Interviewer: The target is peptide methionine sulfoxide reductase MsrA from Streptococcus pyogenes serotype M28.

Its sequence is: MERAIFAGGCFWCMVQPFEEQAGILSVRSGYTGGHLPNPSYEQVCAKTTGHTEAVEIIFDPEEISYKELVELYWVQTDPTDAFGQFEDRGDNYRPVIYYTTERQKEIAEQSKANLQASGRFDQPIVTTIEPAEPFYLAEDYHQGFYKKNPRRYAQSSAIRHQFLEENWS

The starting minibinder is: QREDLEILREQLRNAKEDPRYKERLREMYKPYREAAKQKGRPGLIANGRRRFELREDGTLVAASGDSIELSRDEVEELKDILQ

Predicted starting complex, target first:
């Protein structure tokens, strides 16, 4: 099994697309990339911890490759947005790929370079590729939110899904 | 776009306070530095949907016409990140 860690804005929205793929063992919402250990949701939302909202994916590389996960990650995000993701504005929503191995770094760097060269976006790809740091699980309320609160999830994800349809279709 | 100007200001304040965060922000802004250099516009932050420009008086202006005034420290931090 291998770990992948992605920050692409609201972690409620980042679970379902990965969890639906074959070869995925788990997808958990959490906080990473900042300096405060064991942060609360409220502390991260105050934008003072340096943490991003992120998902931790445990996957079988024999069933789904890290490269495939990175490509799926891109299409969940606006990779040109340094100031948030969709209606979720702030540094705690910044787009980041956190690599756990040097091979993951190489794959992510090549995928980013290919995306930039593809001409799909006229704007620069601002997603950073950073070494993984401790991942702090979010509160239970946040885990699997799309299943627990489907109406609230639908409301909070509407602008994201509109963007994804318009820009990644 | 006014909300994004305020977020940029917050990023600058965090960068002043935390060197690790500043390093990450500089990496995120690298494409903006490269684009601004190619265009000869050192205060430009542009990604096609969002265009911000730092004026000489310390005003950060969005394409929408929204603006904020940055403090002297915030201007110096932004110049360092865009350099």
């Amino acid at each position: 099994m291998e770990r992948a860690i992605f920050a692409g804005g609201c972690f409620w929205c980042m679970v379902q697309p990965f969890e639906e793929q074959a070869g995925i063992l788990s997808v958990r919402s959490g906080y990473t990339g900042g300096h405060l250990p064991n942060p609360s949701y409220e502390q991260v939302c105050a934008k003072t911890t340096g943490h991003t909202e992120a998902v931790e994916i445990i996957f079988d590389p024999e069933e789904i490759s890290y490269k495939e996960l990175v490509e799926l990650y891109w299409v969940q995000t606006d990779p040109t947005d340094a100031f948030g993701q969709f209606e979720d504005r702030g540094d705690n929503y910044r787009p980041v790929i956190y690599y756990t191995t040097e091979r993951q770094k190489e794959i992510a760097e090549q995928s980013k370079a290919n995306l930039q060269a593809s001409g799909r976006f006229d704007q620069p790809i601002v997603t950073t590729i950073e070494p993984a740091e401790p991942f702090y699980l979010a509160e239970d309320y946040h885990q699997g939110f799309y299943k627990k609160n489907p109406r609230r999830y639908a409301q909070s994800s509407a602008i994201r899904h509109q963007f994804l349809e318009e820009n990644w279709s | 776009q006014r909300e994004d100007l305020e977020i940029l200001r917050e990023q600058l304040r965090n960068a002043k306070e935390d060197p690790r965060y500043k390093e990450r922000l500089r990496e995120m802004y690298k494409p903006y530095r490269e684009a601004a250099k190619q265009k000869g516009r050192p205060g430009l932050i542009a990604n096609g949907r969002r265009r911000f420009e730092l004026r000489e008086d310390g005003t950060l202006v969005a394409a929408s016409g929204d603006s904020i005034e940055l403090s002297r420290d915030e201007v110096e931090e932004l110049k360092d990140i865009l350099q």

Designer: All structures and binding changes here are computed predictions, not measurements.

Interviewer: Round one is R49->I, at a binder loop arginine that grazes target T80, Q123, F163 and N167. What is the expected affinity change?

Designer: None to speak of, so the starting design remains our reference. I49 makes no lasting contact, and binder R50 loses its salt bridge to target D81, suggesting that neither interaction is essential here.

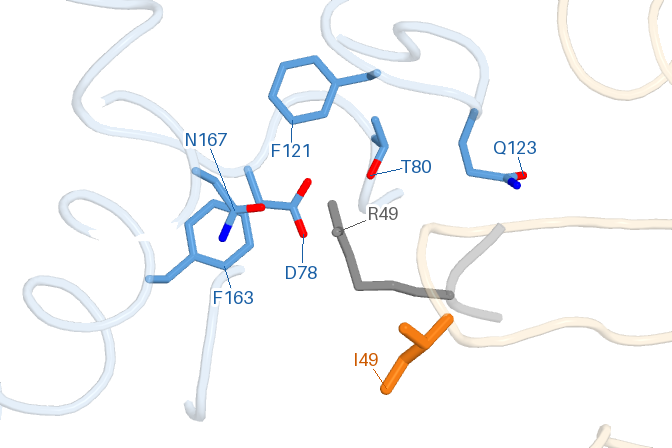
R49->I near target T80, Q123, F163 and N167, with the old side chain gray, the new one orange and target residues blue. Each close-up shows one of several predicted models, with close polar atoms joined by dashes; the discussion ignores those that don't recur across predictions.

Interviewer: In the binder's first helix, I7 rests against target F83, R89 and G90. Is I7->A a good or bad idea for binding?

Designer: Neither, really. Predicted binding holds steady, and I7 stays. Alanine loses those contacts, but binder L25 and Y29 now meet target F83, which may compensate.

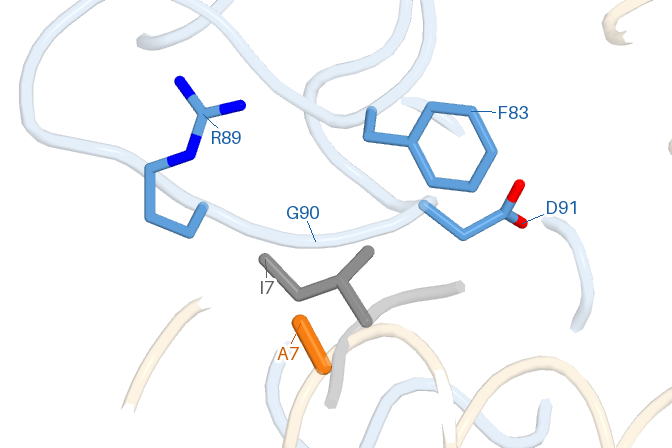
I7->A with target F83, R89, G90 and D91.

Interviewer: Binder E10, on the same helix, lies against target K47. Which way does affinity move with E10->S?

Designer: Nowhere, in the prediction, so the reference stands. The short, neutral serine only brushes that lysine, which suggests the glutamate contributes little.

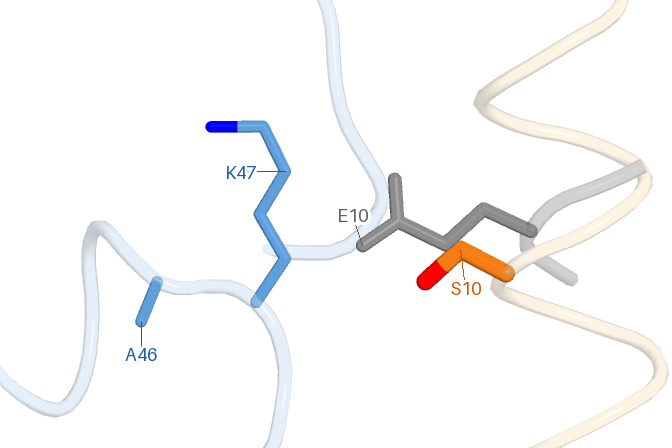
E10->S beside target A46 and K47.

Interviewer: Next, R49->T comes with R50->K. In the binder loop, R49 makes only glancing contacts, while R50 pairs with target D81 near the positive target R89. What change is expected?

Designer: Hardly any, and neither is kept. T49 has no stable partner, and K50 lacks the salt bridge while remaining near target R89. Again, that bridge looks dispensable.

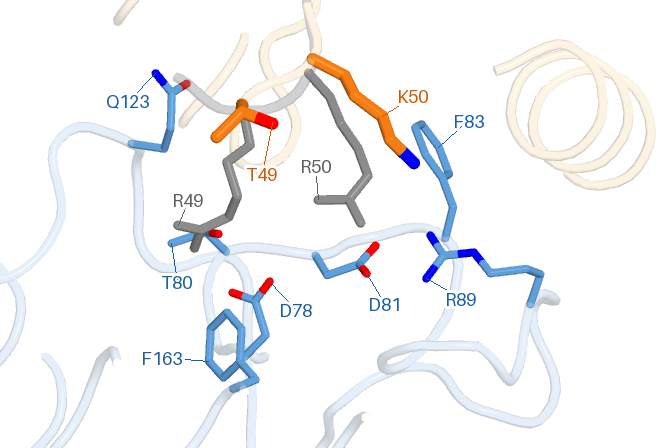
R49->T and R50->K with target T80, D81, F83 and R89.

Interviewer: K39, in the binder's second helix, has no consistent target contact. Is K39->A a good idea?

Designer: A good one: predicted affinity rises sharply, and this becomes the reference. A39 has no steady partner either. Elsewhere, binder Y32 gains packing with target F83, binder A46 with target P124, and binder R50 with target R89. Alanine favors helices and may help this one settle, but no direct contact explains the gain.

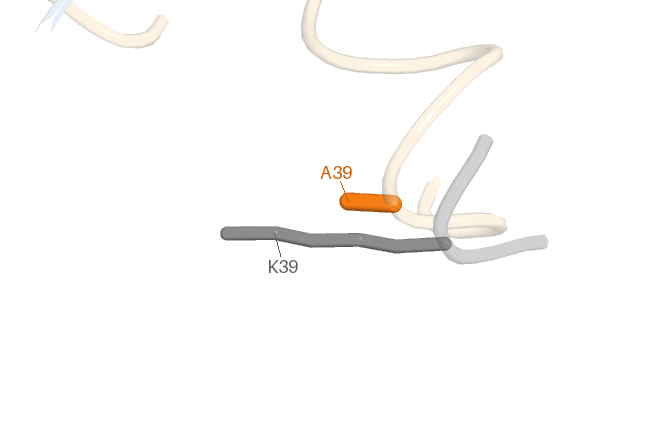
K39->A, with no target residue near enough to draw.

Interviewer: F52, on the binder's first strand, sits against target F83. Where does F52->Y take affinity?

Designer: Steeply downward in the model, so F52 stays. Tyrosine still meets target F83, but binder I7 and Q11 lose their hold on that ring. The added polar hydroxyl may disturb the largely nonpolar cluster around it.

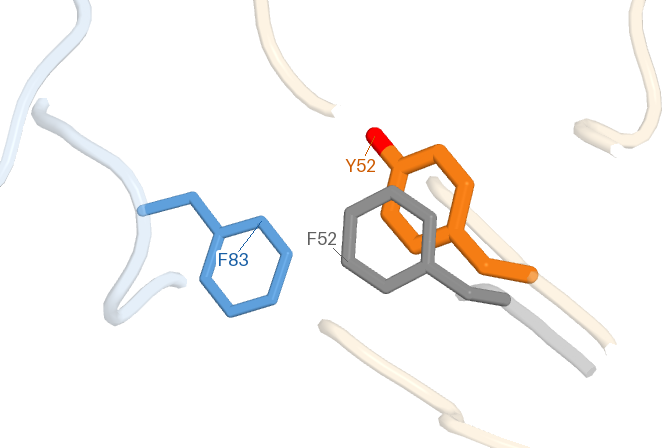
F52->Y beside target F83.

Interviewer: Binder M28, in the second helix, covers target A82 and F83. What do the predictions give for M28->A?

Designer: A decrease in affinity, so it is dropped. Alanine touches the same residues, but the binder shifts, and its I7 leaves target F83 and G90. A longer side chain probably helps maintain the spacing between the proteins.

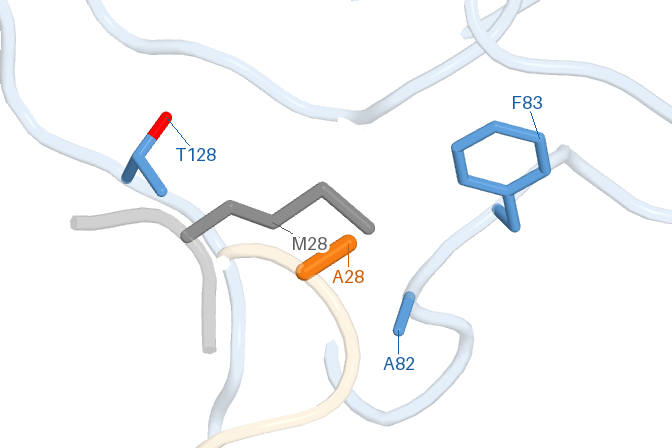
M28->A with target A82, F83 and T128.

Interviewer: Binder I7 and F52 share target F83, with the isoleucine also reaching target R89 and G90. I7->V plus F52->I: good or bad?

Designer: Neither. Modelled binding is about level, and the reference is unchanged. Both replacements keep their partners despite a shifted pose, so this pair of smaller hydrophobic side chains seems tolerated.

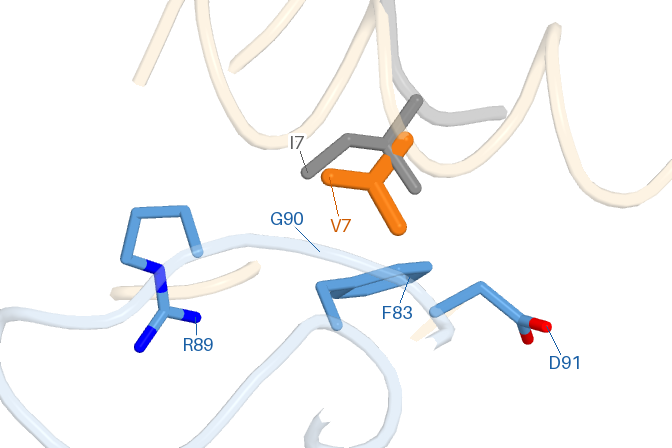
I7->V with target F83, R89, G90 and D91.

Interviewer: Binder R50 currently bridges to target D81 and leans on target R89. Which direction does affinity go with R50->I?

Designer: Far downward, as computed, and R50 stays. Isoleucine contacts target F83 instead, while binder Y32 loses that ring and binder A46 leaves target P124. Since lysine is tolerated in round four without the bridge, a long, positive side chain may matter more than that particular pairing.

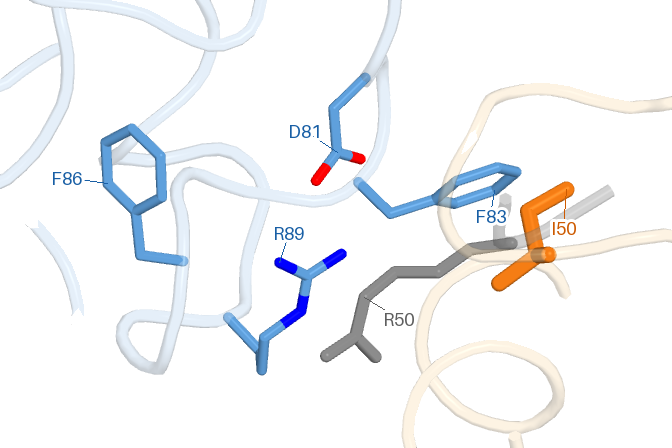
R50->I among target D81, F83, F86 and R89.

Interviewer: Now R24->K with N47->I. Binder R24, in the second helix, hydrogen-bonds to the target's G33 backbone and pairs with its E133. Binder loop residue N47 hydrogen-bonds to target D81 and the A82 backbone, and touches F83. What is the expected change?

Designer: A large decrease, so both are discarded. K24 keeps the backbone bond but loses the salt bridge, I47 merely skims target F83, and the pose moves. Isoleucine cannot supply asparagine's side-chain hydrogen bonds, a plausible cost, though either mutation could be responsible.

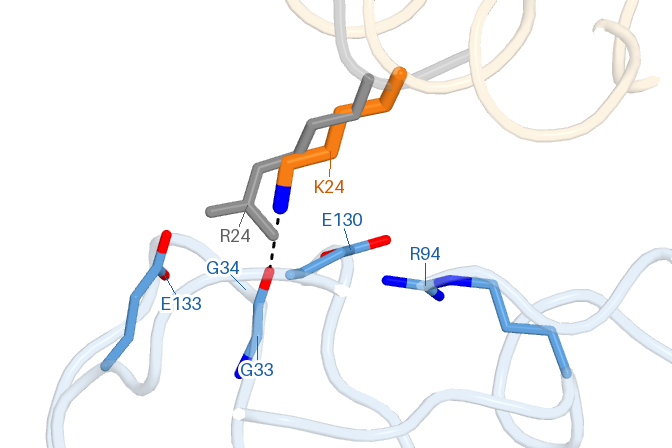
R24->K with target G33, R94, E130 and E133.

Interviewer: I7->A returns, now on the reference carrying A39, where I7 still meets target F83, R89 and G90. Good idea or bad?

Designer: Bad this time; predicted binding drops, and I7 remains. Alanine again loses contact, the binder shifts, and its L8 and Q11 come off target F83. Unlike in round two, rearrangement apparently fails to compensate. A mutation's effect can depend on the rest of the design.

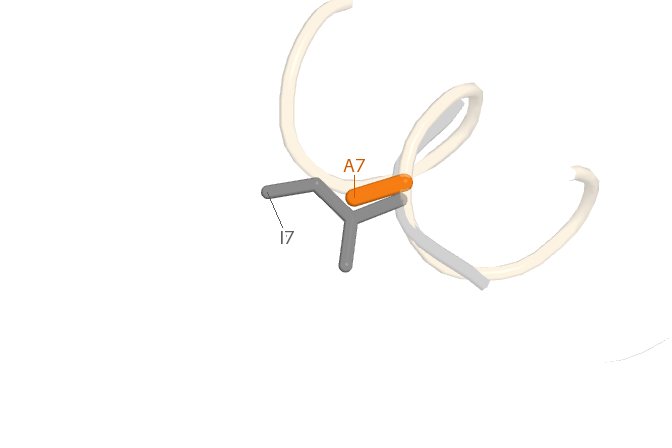
I7->A with the old binder laid onto the new pose and no target residue near enough to draw.

Interviewer: P31, in the binder's second helix, rests on target V126. Which way does P31->E move affinity?

Designer: Sharply downward in the prediction, so proline stays. Glutamate reaches target K112, I125 and V126, forming a salt bridge with the lysine. However, binder Q11 and Y21 lose hydrogen bonds to target D91, and Q11 leaves target F83. The new charge pair may come at the expense of the wider fit.

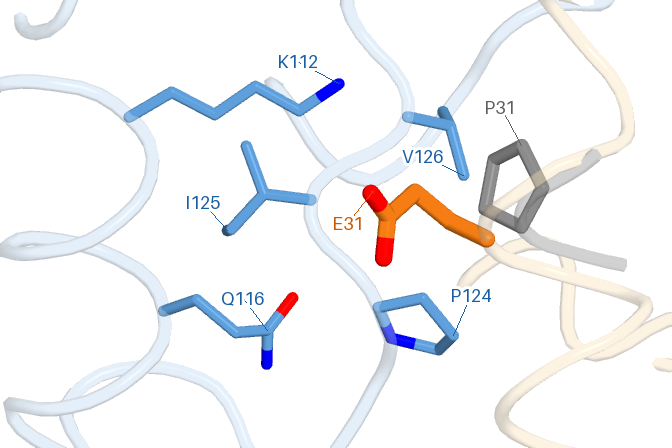
P31->E with target K112, I125 and V126.

Interviewer: N14->R and K79->R alter the binder's first and third helices, where neither original residue has a steady target partner. What should we expect for affinity?

Designer: A predicted increase, and both enter the reference. R14 lightly brushes target K47 and D91, while R79 has no lasting contact. Binder Q11 and Y21 lose their bonds to target D91 here too, so those seem expendable. These contacts don't explain the gain or show which mutation supplies it.

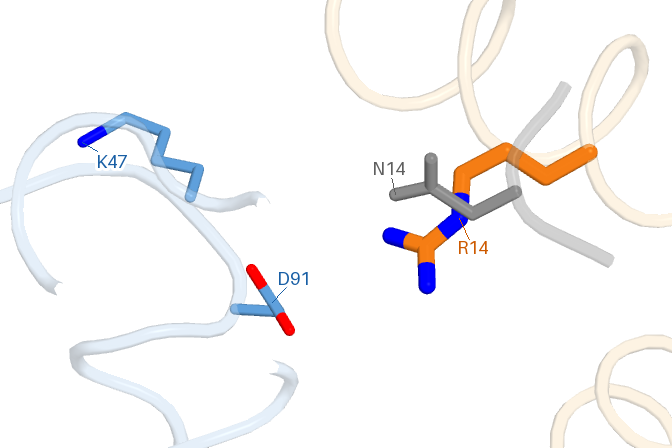
N14->R near target K47 and D91.

Interviewer: Binder A35, in the second helix, and A46, in the loop, both touch target P124. Are A35->L and A46->F good for binding together?

Designer: No, predicted binding falls heavily, and both alanines stay. There is no reliable pose from which to read contacts. The space around that proline may be too tight for one or both larger side chains.

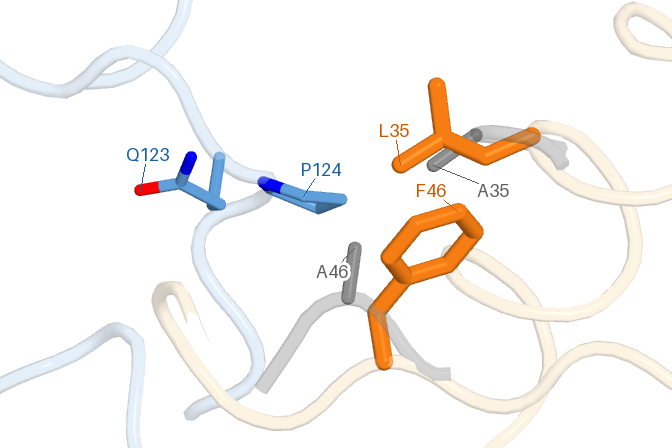
A35->L and A46->F with target Q123 and P124.

Interviewer: Back to binder M28, lying over target A82 and F83. Where does affinity head with M28->Q?

Designer: Upward in the model, making this the reference. Glutamine gives up target F83 but packs against A82 and T128 and hydrogen-bonds to the A82 backbone. It probably preserves the reach that alanine lacks while adding a polar anchor.

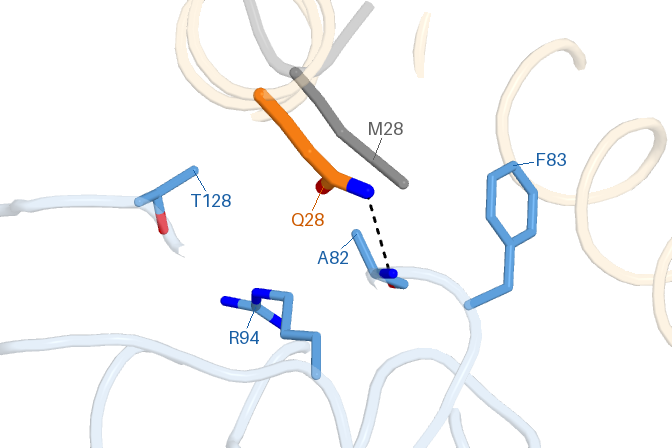
M28->Q with target A82, F83, R94 and T128.

Interviewer: Binder R14 now just grazes target K47, T48 and G50. What is the expected effect of reverting it, R14->N?

Designer: A large decrease, so R14 stays. Asparagine brushes target K47, T48 and D91, but the pose shifts: binder Q28, P31 and Y32 lose target T128, V126 and F83, respectively. With binder R79 unchanged, this isolates a contribution from R14, perhaps in orienting the binder.

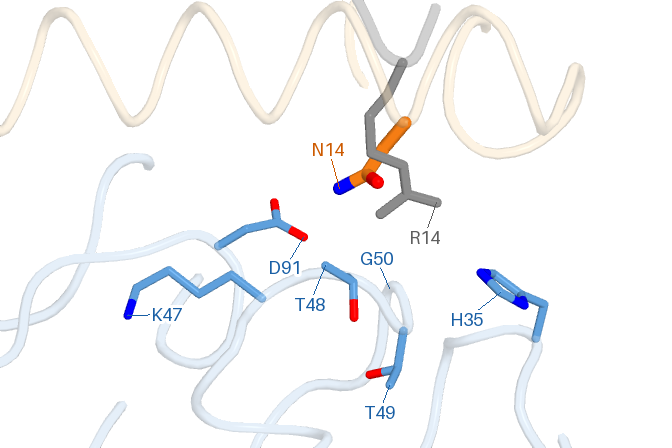
R14->N with target K47, T48, G50 and D91.

Interviewer: And R14->N together with F52->I, replacing that lightly touching arginine and the ring against target F83? Good idea or bad?

Designer: Bad; computed binding drops steeply, and neither is kept. N14 skims target K47 and I52 still meets target F83, but binder L8, Q11 and Y32 lose that ring. The reversion could account for the drop, given its effect alone.

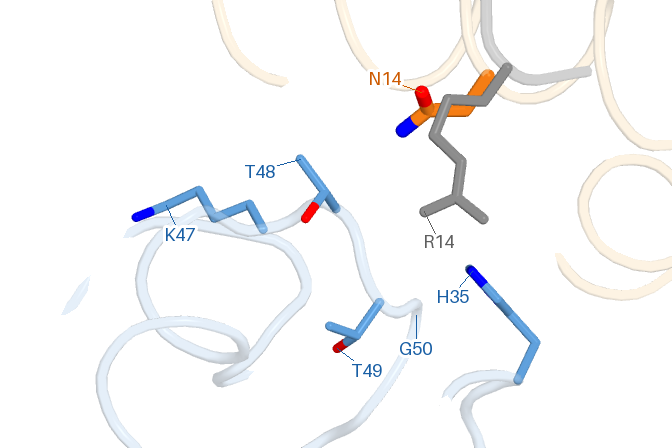
R14->N with target H35, K47, T48 and G50.

Interviewer: Which design comes out best overall?

Designer: The one carrying K39->A, N14->R, K79->R and M28->Q. It is predicted to bind far better than the start, with a confidently modelled interface.

Its sequence is: QREDLEILREQLRRAKEDPRYKERLREQYKPYREAAKQAGRPGLIANGRRRFELREDGTLVAASGDSIELSRDEVEELRDILQ

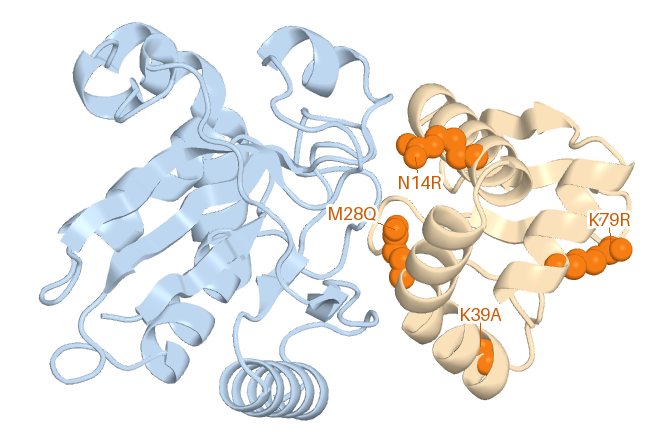
The final complex, with the target pale blue, the binder pale orange and side chains that differ from the start as orange spheres.

Interviewer: So what does this target want from a binder?

Designer: The predictions favor surrounding target F83 with binder I7, L8, Q11, Y32, N47 and F52, keeping positions 7 and 52 hydrophobic. Beside that cluster, they favor polar anchors: binder Q28 and N47 bond to the target's A82 backbone, N47 also to target D81, and the binder's G48 backbone to that of target T80. Compact binder residues suit the neighboring patch, with A35 and A46 on target P124 and P31 on target V126. The binder also fares better with a long, positive side chain at 50, arginine at 14 and alanine at 39, although the last two make little or no contact.

The predictions argue against alanine at 7 or 28, tyrosine at 52, glutamate at 31 and isoleucine at 50. They also disfavor enlarging 35 and 46 together, or combining lysine at 24 with isoleucine at 47.